# Minibinder mutations at a bacterial tRNA-specific adenosine deaminase

The site on this bacterial tRNA-specific adenosine deaminase posed a mixed chemical problem: glutamates and exposed backbone lay beside aromatic and aliphatic side chains. A binder had to cover the nonpolar surface while compensating polar groups for the water they lost. All structures and binding effects described here were computed, not measured.

Target sequence: MNDNYYMRLAMKQAKAAAKEGEVPIGAVIVKNGKVIARAHNRRNASKNAVGHAEVLAIQRACKKTGDWRLSGCTLYVTLEPCVMCLGACYNARLPRVVFGAYDLSGEGCVQLAEQIGTTLNHHLELCGGVEEEACSDMLTEFFKQKRQK

Starting minibinder, 94 residues: GEERAREEQLASVRNLLENMTFFSEASRAALRVFLSFLDNPEIPPEEITAEMVIEQVEEIARRGGGIRESDITQLVRDLARKMVRLYKHVLAQN

In silico complex, binder last:
Amino acid sequence: MNDNYYMRLAMKQAKAAAKEGEVPIGAVIVKNGKVIARAHNRRNASKNAVGHAEVLAIQRACKKTGDWRLSGCTLYVTLEPCVMCLGACYNARLPRVVFGAYDLSGEGCVQLAEQIGTTLNHHLELCGGVEEEACSDMLTEFFKQKRQK
Amino acid sequence: GEERAREEQLASVRNLLENMTFFSEASRAALRVFLSFLDNPEIPPEEITAEMVIEQVEEIARRGGGIRESDITQLVRDLARKMVRLYKHVLAQN
Repeated sequence: MNDNYYMRLAMKQAKAAAKEGEVPIGAVIVKNGKVIARAHNRRNASKNAVGHAEVLAIQRACKKTGDWRLSGCTLYVTLEPCVMCLGACYNARLPRVVFGAYDLSGEGCVQLAEQIGTTLNHHLELCGGVEEEACSDMLTEFFKQKRQK
Repeated sequence: GEERAREEQLASVRNLLENMTFFSEASRAALRVFLSFLDNPEIPPEEITAEMVIEQVEEIARRGGGIRESDITQLVRDLARKMVRLYKHVLAQN
């Protein structure tokens, strides 16, 4: 399935974040079967409160296409987006967002997505659980290793 | 002892899930199904899966129980999965 393939590319970005000491969250944006942007979490390294993988990937995709709208694109991200990032996805007019692991810290957007979707004038398909176990294992392993150091 | 601590943990999980906002009738049906499985003494709590919840919601829709099959969107399925993951996460912490 194409979604699994693209999520695995997002996972490669997540592994790059881990090598930088960041929480391993990665994202890619795909249009017409081609990856047009890749990014990973850089909040601590860039001292940027909004340096989330999704926001960075959106910025790079908009620059690549020359348009603030990401029509016809799908965003793949390894962890359930937070409310800020869901808002960024709507702002970018993304038609589809696919995520891997569910955010169990209470900051994920899934429980609010119905309300947001019924109140905004843009249709966004949100789909989770793609490569879920692998995405979740990266997070578990990162925090386990961090505690041991 | 352990039986009381487990009952308190399960009650805490129910309270957490009941405070989650559900917007659609299909999403509310998923919550009610999950809670009914938790209240069923013949179902070990650790054996409850999101697939079980979704299958029961689909059956309710097929029997005309106030939900159309088209109302069971990918988001409803994600809510069910998240509920089960949260429940198991809370159990693992205690």

In the starting model, binder helix 4 ran across target Tyr102, Leu104 and Val110, while a binder loop and helix 2 met target Glu114. Each mutant was made from the incumbent, the best binder design at that point, and compared with it.

## Helix 4 and the serines facing target Glu114

Following Leu75Glu/Asp78Lys/His89Gln, the complex showed severely impaired predicted binding. Binder Leu75 had rested against target Ala113 and Glu114, Asp78 had hydrogen-bonded to target Tyr102, and His89 had covered target Leu104. The mutant could not be placed reliably. A carboxylate near Glu114 may have been repelled, but no mutation was isolated.

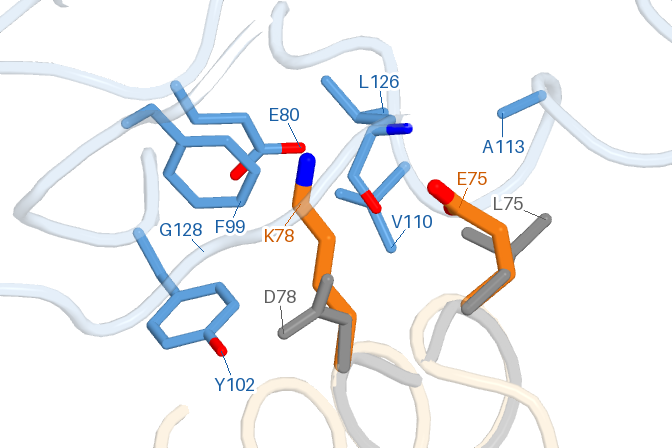
Asp78Lys and Leu75Glu are overlaid on the incumbent's pose near target Tyr102, Val110 and Ala113, with old side chains gray, new ones orange and target residues blue. Here and below, any dashes link polar atoms that lie close in one sampled model; the discussion ignores those that don't recur across predictions.

The Ser24Glu/Arg81Leu mutant was predicted to be a far weaker binder than the incumbent. Binder loop residue Ser24 had hydrogen-bonded to target Glu114 through both backbone and side chain, and Arg81 on helix 4 had leaned on target Tyr102. No dependable pose emerged, leaving repulsion between glutamates as one possible cause.

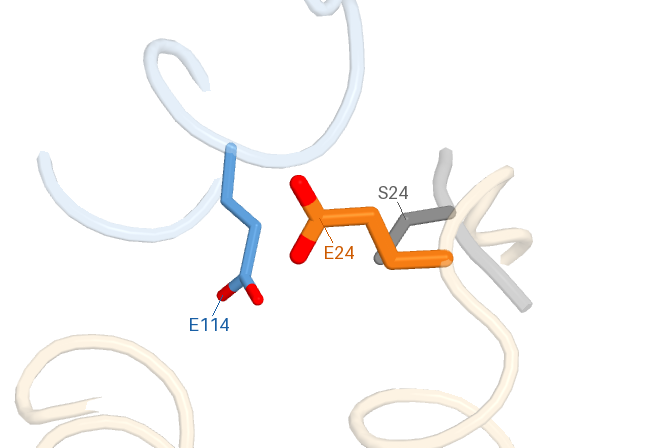
Ser24Glu is shown beside target Glu114.

Grafting Asp78Thr onto the incumbent improved its modelled grip on the target. On helix 4, the aspartate had contacted target Tyr102 and Val110, with hydrogen bonds to Tyr102 and the Gly128 backbone. Threonine exchanged those bonds for one to the target Leu126 backbone and extended the packing to Phe99 and Leu126. Its methyl and neutral hydroxyl probably suited this largely nonpolar patch better than a charge. Elsewhere, binder Met20 gained contact with target Gln111, and binder Arg81 lost its packing against Tyr102. The mutation was carried forward.

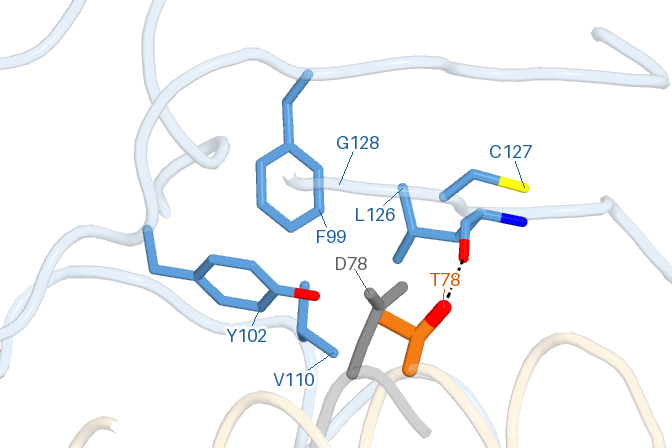
Asp78Thr is shown among target Phe99, Tyr102, Val110 and Leu126.

In the predictions, Ser27Phe/Lys82His/Arg85Ile appeared to compromise binding severely. Binder Ser27 on helix 2 had hydrogen-bonded to target Glu114, while Lys82 and Arg85 on helix 4 had formed salt bridges with target Glu80 and Glu132, respectively. Removing a hydroxyl and both positive charges plausibly left these acids without partners, although the mutant's placement was uncertain.

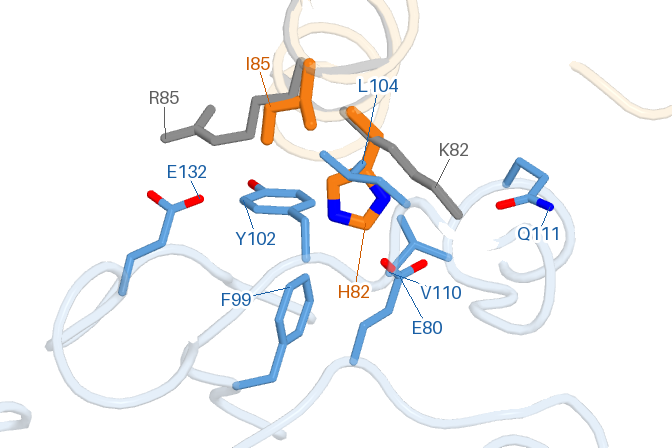
Lys82His and Arg85Ile are overlaid on the incumbent's pose near target Glu80, Tyr102 and Glu132.

Against the incumbent, Ser24Asn was predicted to give a much poorer binder. The backbone hydrogen bond to target Glu114 survived, but the side-chain bond did not. Neighbouring contacts shifted: binder Thr21 gained a backbone bond to target Gln115, while binder Phe23 lost target Glu114 and Thr118. Polarity alone seemed insufficient, suggesting that the reach of serine's short hydroxyl mattered.

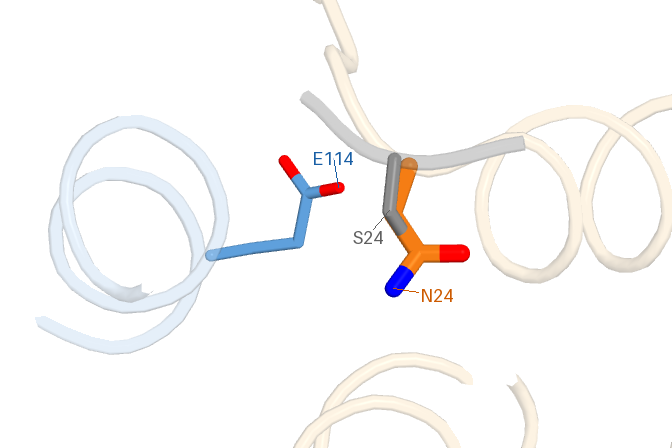
Ser24Asn is shown with target Glu114.

When Ser24Pro was evaluated, the modelled binder bound far more weakly than the incumbent. No credible pose was found. Proline lacks both a hydroxyl and a backbone NH, so it presumably could replace neither of serine's bonds to target Glu114.

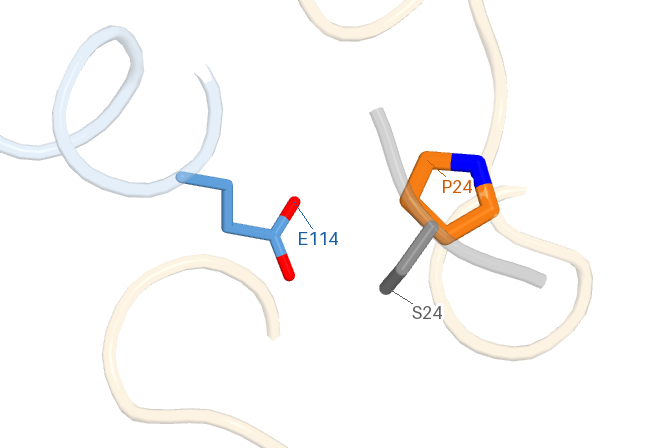
Ser24Pro is overlaid on the incumbent's pose beside target Glu114.

## The flanks of helix 4 and the binder loop

Following Asn19Arg/Arg85His, the complex showed impaired computed binding. Binder position 19, on helix 1, made no persistent contact in either form. His85 still met target Tyr102, but lost target Leu104 and replaced the salt bridge to Glu132 with a hydrogen bond. The shorter, mostly neutral histidine was the likelier cause, though it was not tested alone.

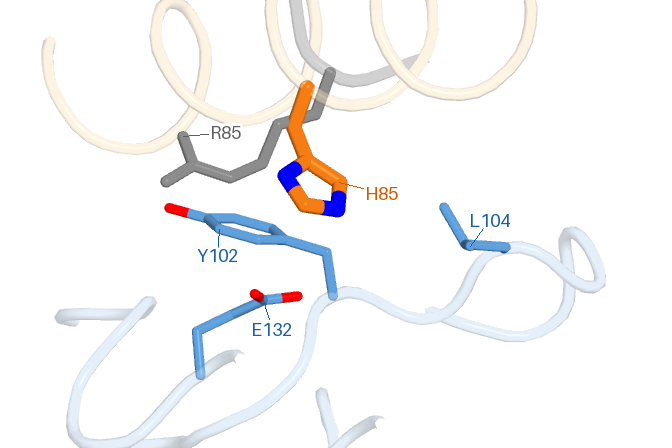
Arg85His is shown with target Tyr102, Leu104 and Glu132.

The Gln74Ser mutant differed little from the incumbent in predicted binding. On helix 4, glutamine had lain against target strand residues Glu125 and Cys127, whereas serine hydrogen-bonded to the Leu126 backbone between them. The new bond may have offset the lost packing, and the incumbent stood.

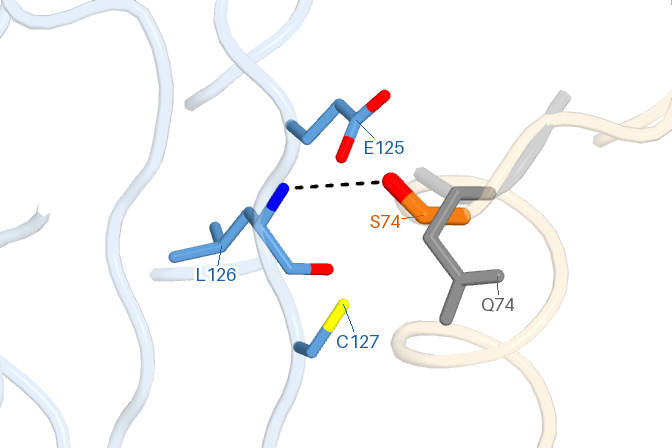
Gln74Ser is shown beside target Glu125, Leu126 and Cys127.

Adding Thr21Leu/Phe23Gln/Val76Ile to the incumbent left its modelled grip about the same. In the binder loop, Leu21 settled against target Gln115, while Gln23 gave up phenylalanine's contact with target Thr118 and gained a backbone hydrogen bond to Glu114. Position 76 on helix 4 only grazed Glu114 in either form. None of these mutations was kept.

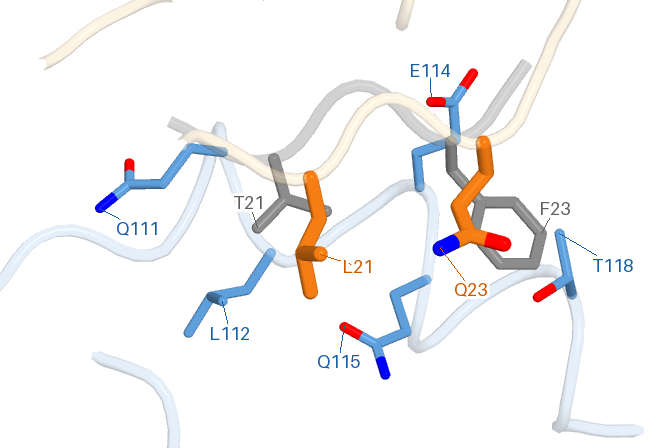
Phe23Gln and Thr21Leu are shown near target Glu114, Gln115 and Thr118.

By computation, Thr21Ser appeared to be neutral and was not retained. Both side chains merely brushed target Gln111, Leu112 and Gln115, so the methyl group at this loop position probably contributed little.

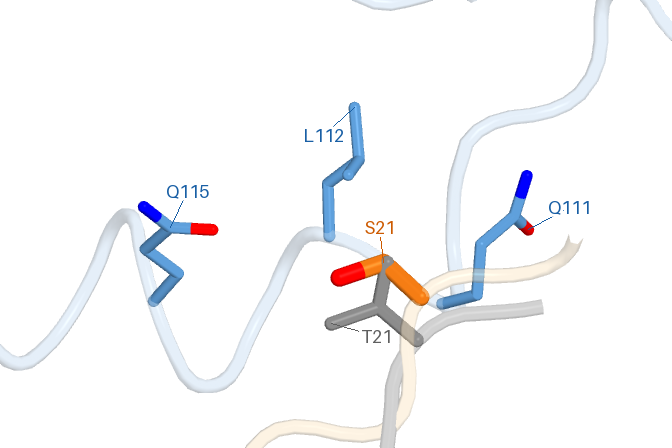
Thr21Ser is shown near target Gln111, Leu112 and Gln115.

Against the incumbent, Gln74Ser/Leu75Val was predicted to give a better binder. Binder Ser74 touched target Glu125 and bonded to the Leu126 backbone. Val75 kept leucine's contacts with target Ala113 and Glu114 but not Leu126, and binder Phe23 lost its packing against target Glu114, Gln115 and Thr118. Because Gln74Ser alone had been neutral, the gain seemed to require valine, by itself or with serine. The smaller side chain may have let helix 4 seat better, but the contacts did not establish this. Both mutations joined Asp78Thr in the incumbent.

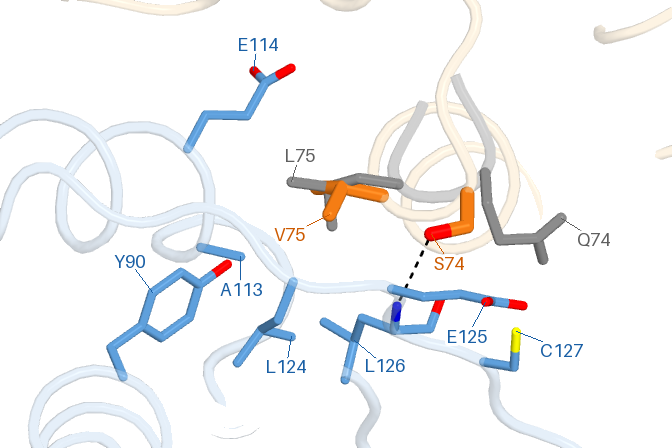
Leu75Val and Gln74Ser are shown with target Ala113, Glu114, Glu125 and Leu126.

## Around target Gln111 and the acidic side chains

On evaluation, Ser27Tyr/Leu79Tyr/Arg81Tyr was expected to bind far more weakly than the incumbent. Binder Ser27 had bonded to target Glu114; on helix 4, Leu79 had contacted target Gln111 and Arg81 had scarcely reached target Tyr102. The bulky rings may have crowded the interface, but no reliable structure was available to show it.

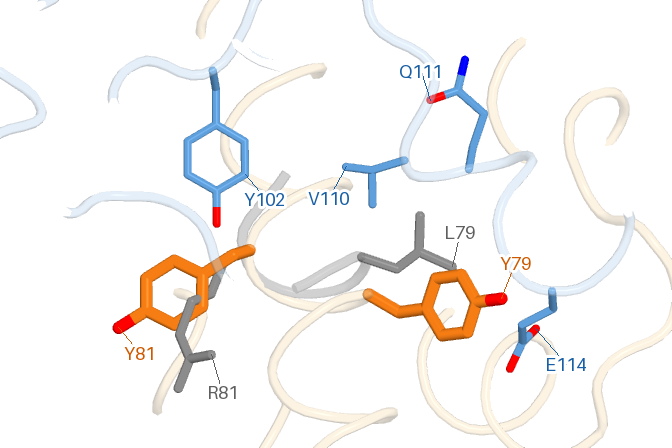
Leu79Tyr and Arg81Tyr are overlaid on the incumbent's pose near target Tyr102, Val110 and Gln111.

Following Met20Gln/Ser24Asp/Lys82Pro, predicted binding was greatly impaired. Binder Met20 and Lys82 had both contacted target Gln111, and the mutant had no well-defined pose. Asp24 would bring a like charge toward target Glu114, while Pro82 would remove the salt bridge to target Glu80 and could distort helix 4. These effects could not be separated.

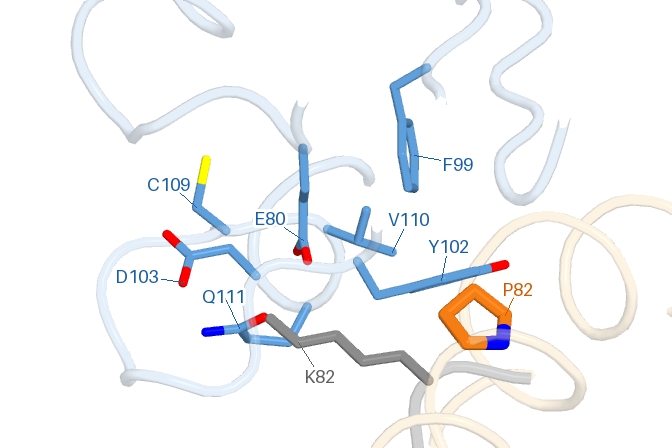
Lys82Pro is overlaid on the incumbent's pose near target Glu80, Tyr102 and Gln111.

The Leu16Gln/Met20Asn/Phe23Leu mutant was modelled as a stronger binder than the incumbent. In the binder loop, Asn20 replaced methionine's packing against target Gln111 with a hydrogen bond to that residue's backbone. Gln16 on helix 1 came into marginal contact with Gln111, position 23 stayed peripheral, and binder Val75 lost target Ala113. The new bond may have anchored the loop, but the gain could be assigned only to the set, which was carried forward.

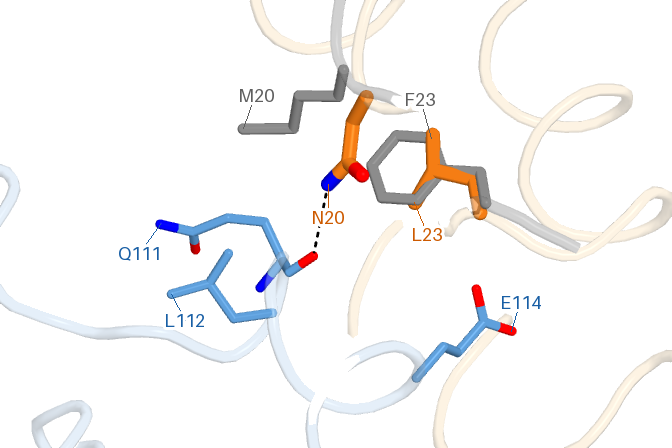
Met20Asn and Phe23Leu are shown with target Gln111, Leu112 and Glu114.

Grafting Ser27Asp onto the new incumbent loosened its predicted grip. A hydrogen-bond donor to target Glu114 became a negative charge close to it. Binder Ser24 also lost both bonds to that glutamate, and binder Leu79 lost target Val110, suggesting that repulsion disturbed more than the mutated position.

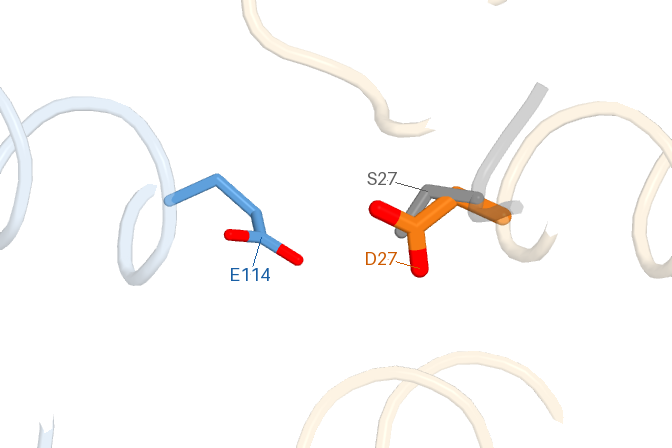
Ser27Asp is shown beside target Glu114.

In the models, Phe22His/Ser24Arg/Arg85Gly appeared to compromise binding heavily. His22 preserved the binder loop's contact with target Gln115. Arg24 lay against target Glu114 and Gly117 and kept the backbone bond, but formed no salt bridge to replace serine's side-chain bond. Gly85 gave up target Tyr102, Leu104 and Glu132 and may have destabilized helix 4. Losses at either position could have contributed.

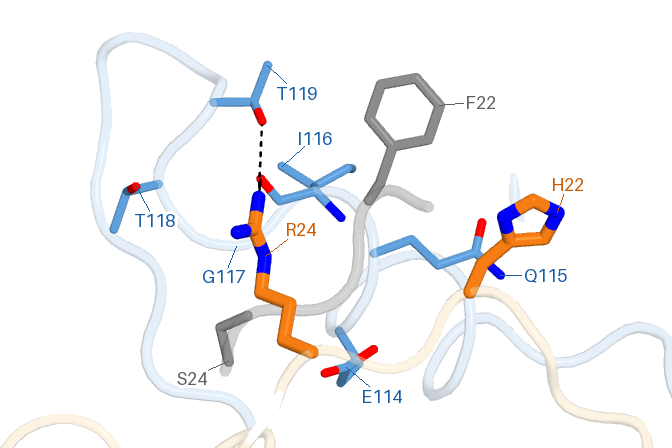
Ser24Arg and Phe22His are shown near target Glu114, Gln115 and Gly117.

Against the incumbent, Lys82Glu was predicted to leave a far poorer binder. The lysine had paired with target Glu80, rested on Tyr102, and hydrogen-bonded to Gln111 and the Gly108 backbone. The mutant yielded no trustworthy pose, consistent with a carboxylate that could not donate those bonds and would repel target Glu80.

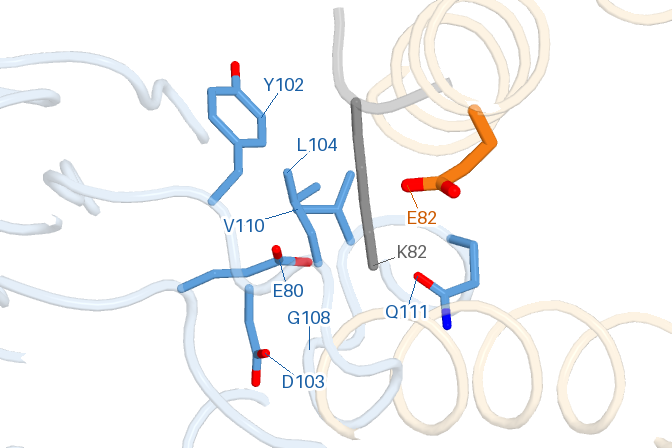
Lys82Glu is overlaid on the incumbent's pose near target Glu80, Tyr102, Gly108 and Gln111.

## The interface as a whole

The best design carried Leu16Gln/Met20Asn/Phe23Leu/Gln74Ser/Leu75Val/Asp78Thr and was predicted to bind far better than the starting minibinder.

Final sequence: GEERAREEQLASVRNQLENNTFLSEASRAALRVFLSFLDNPEIPPEEITAEMVIEQVEEIARRGGGIRESDITSVVRTLARKMVRLYKHVLAQN

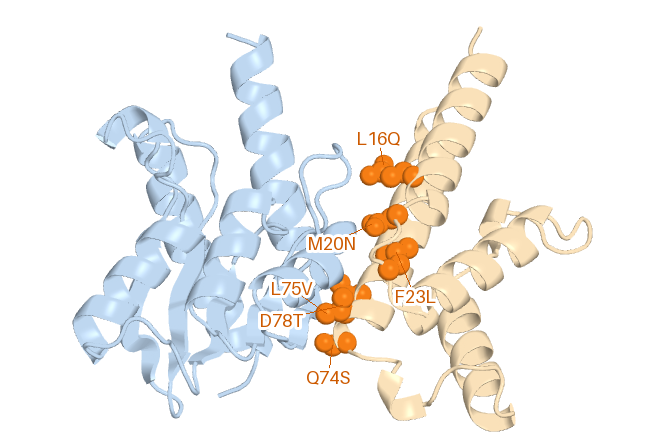
The final complex is shown with the target pale blue, the binder pale orange and side chains that differ from the start as orange spheres.

On binder helix 4, the predictions favored compact, neutral residues near the target strand: threonine at 78, combining nonpolar packing with a bond to the target Leu126 backbone, and serine at 74 paired with valine at 75. They also favored long cations, Lys82 and Arg85, opposite target Glu80 and Glu132. Binder Leu79 covered target Val110 and Gln111, and binder Leu86 and His89 covered target Leu104, although none was varied alone.

In the binder loop and helix 2, the models preferred serines at 24 and 27 as small donors to target Glu114, along with Asn20 in the company of Gln16 and Leu23. Positions 21, 23 and 76 tolerated the substitutions tried. The predictions argued against replacing Ser24, placing acids opposite target Glu80 or Glu114 and, less certainly, shortening Arg85 or introducing aromatic bulk at binder positions 27 and 79.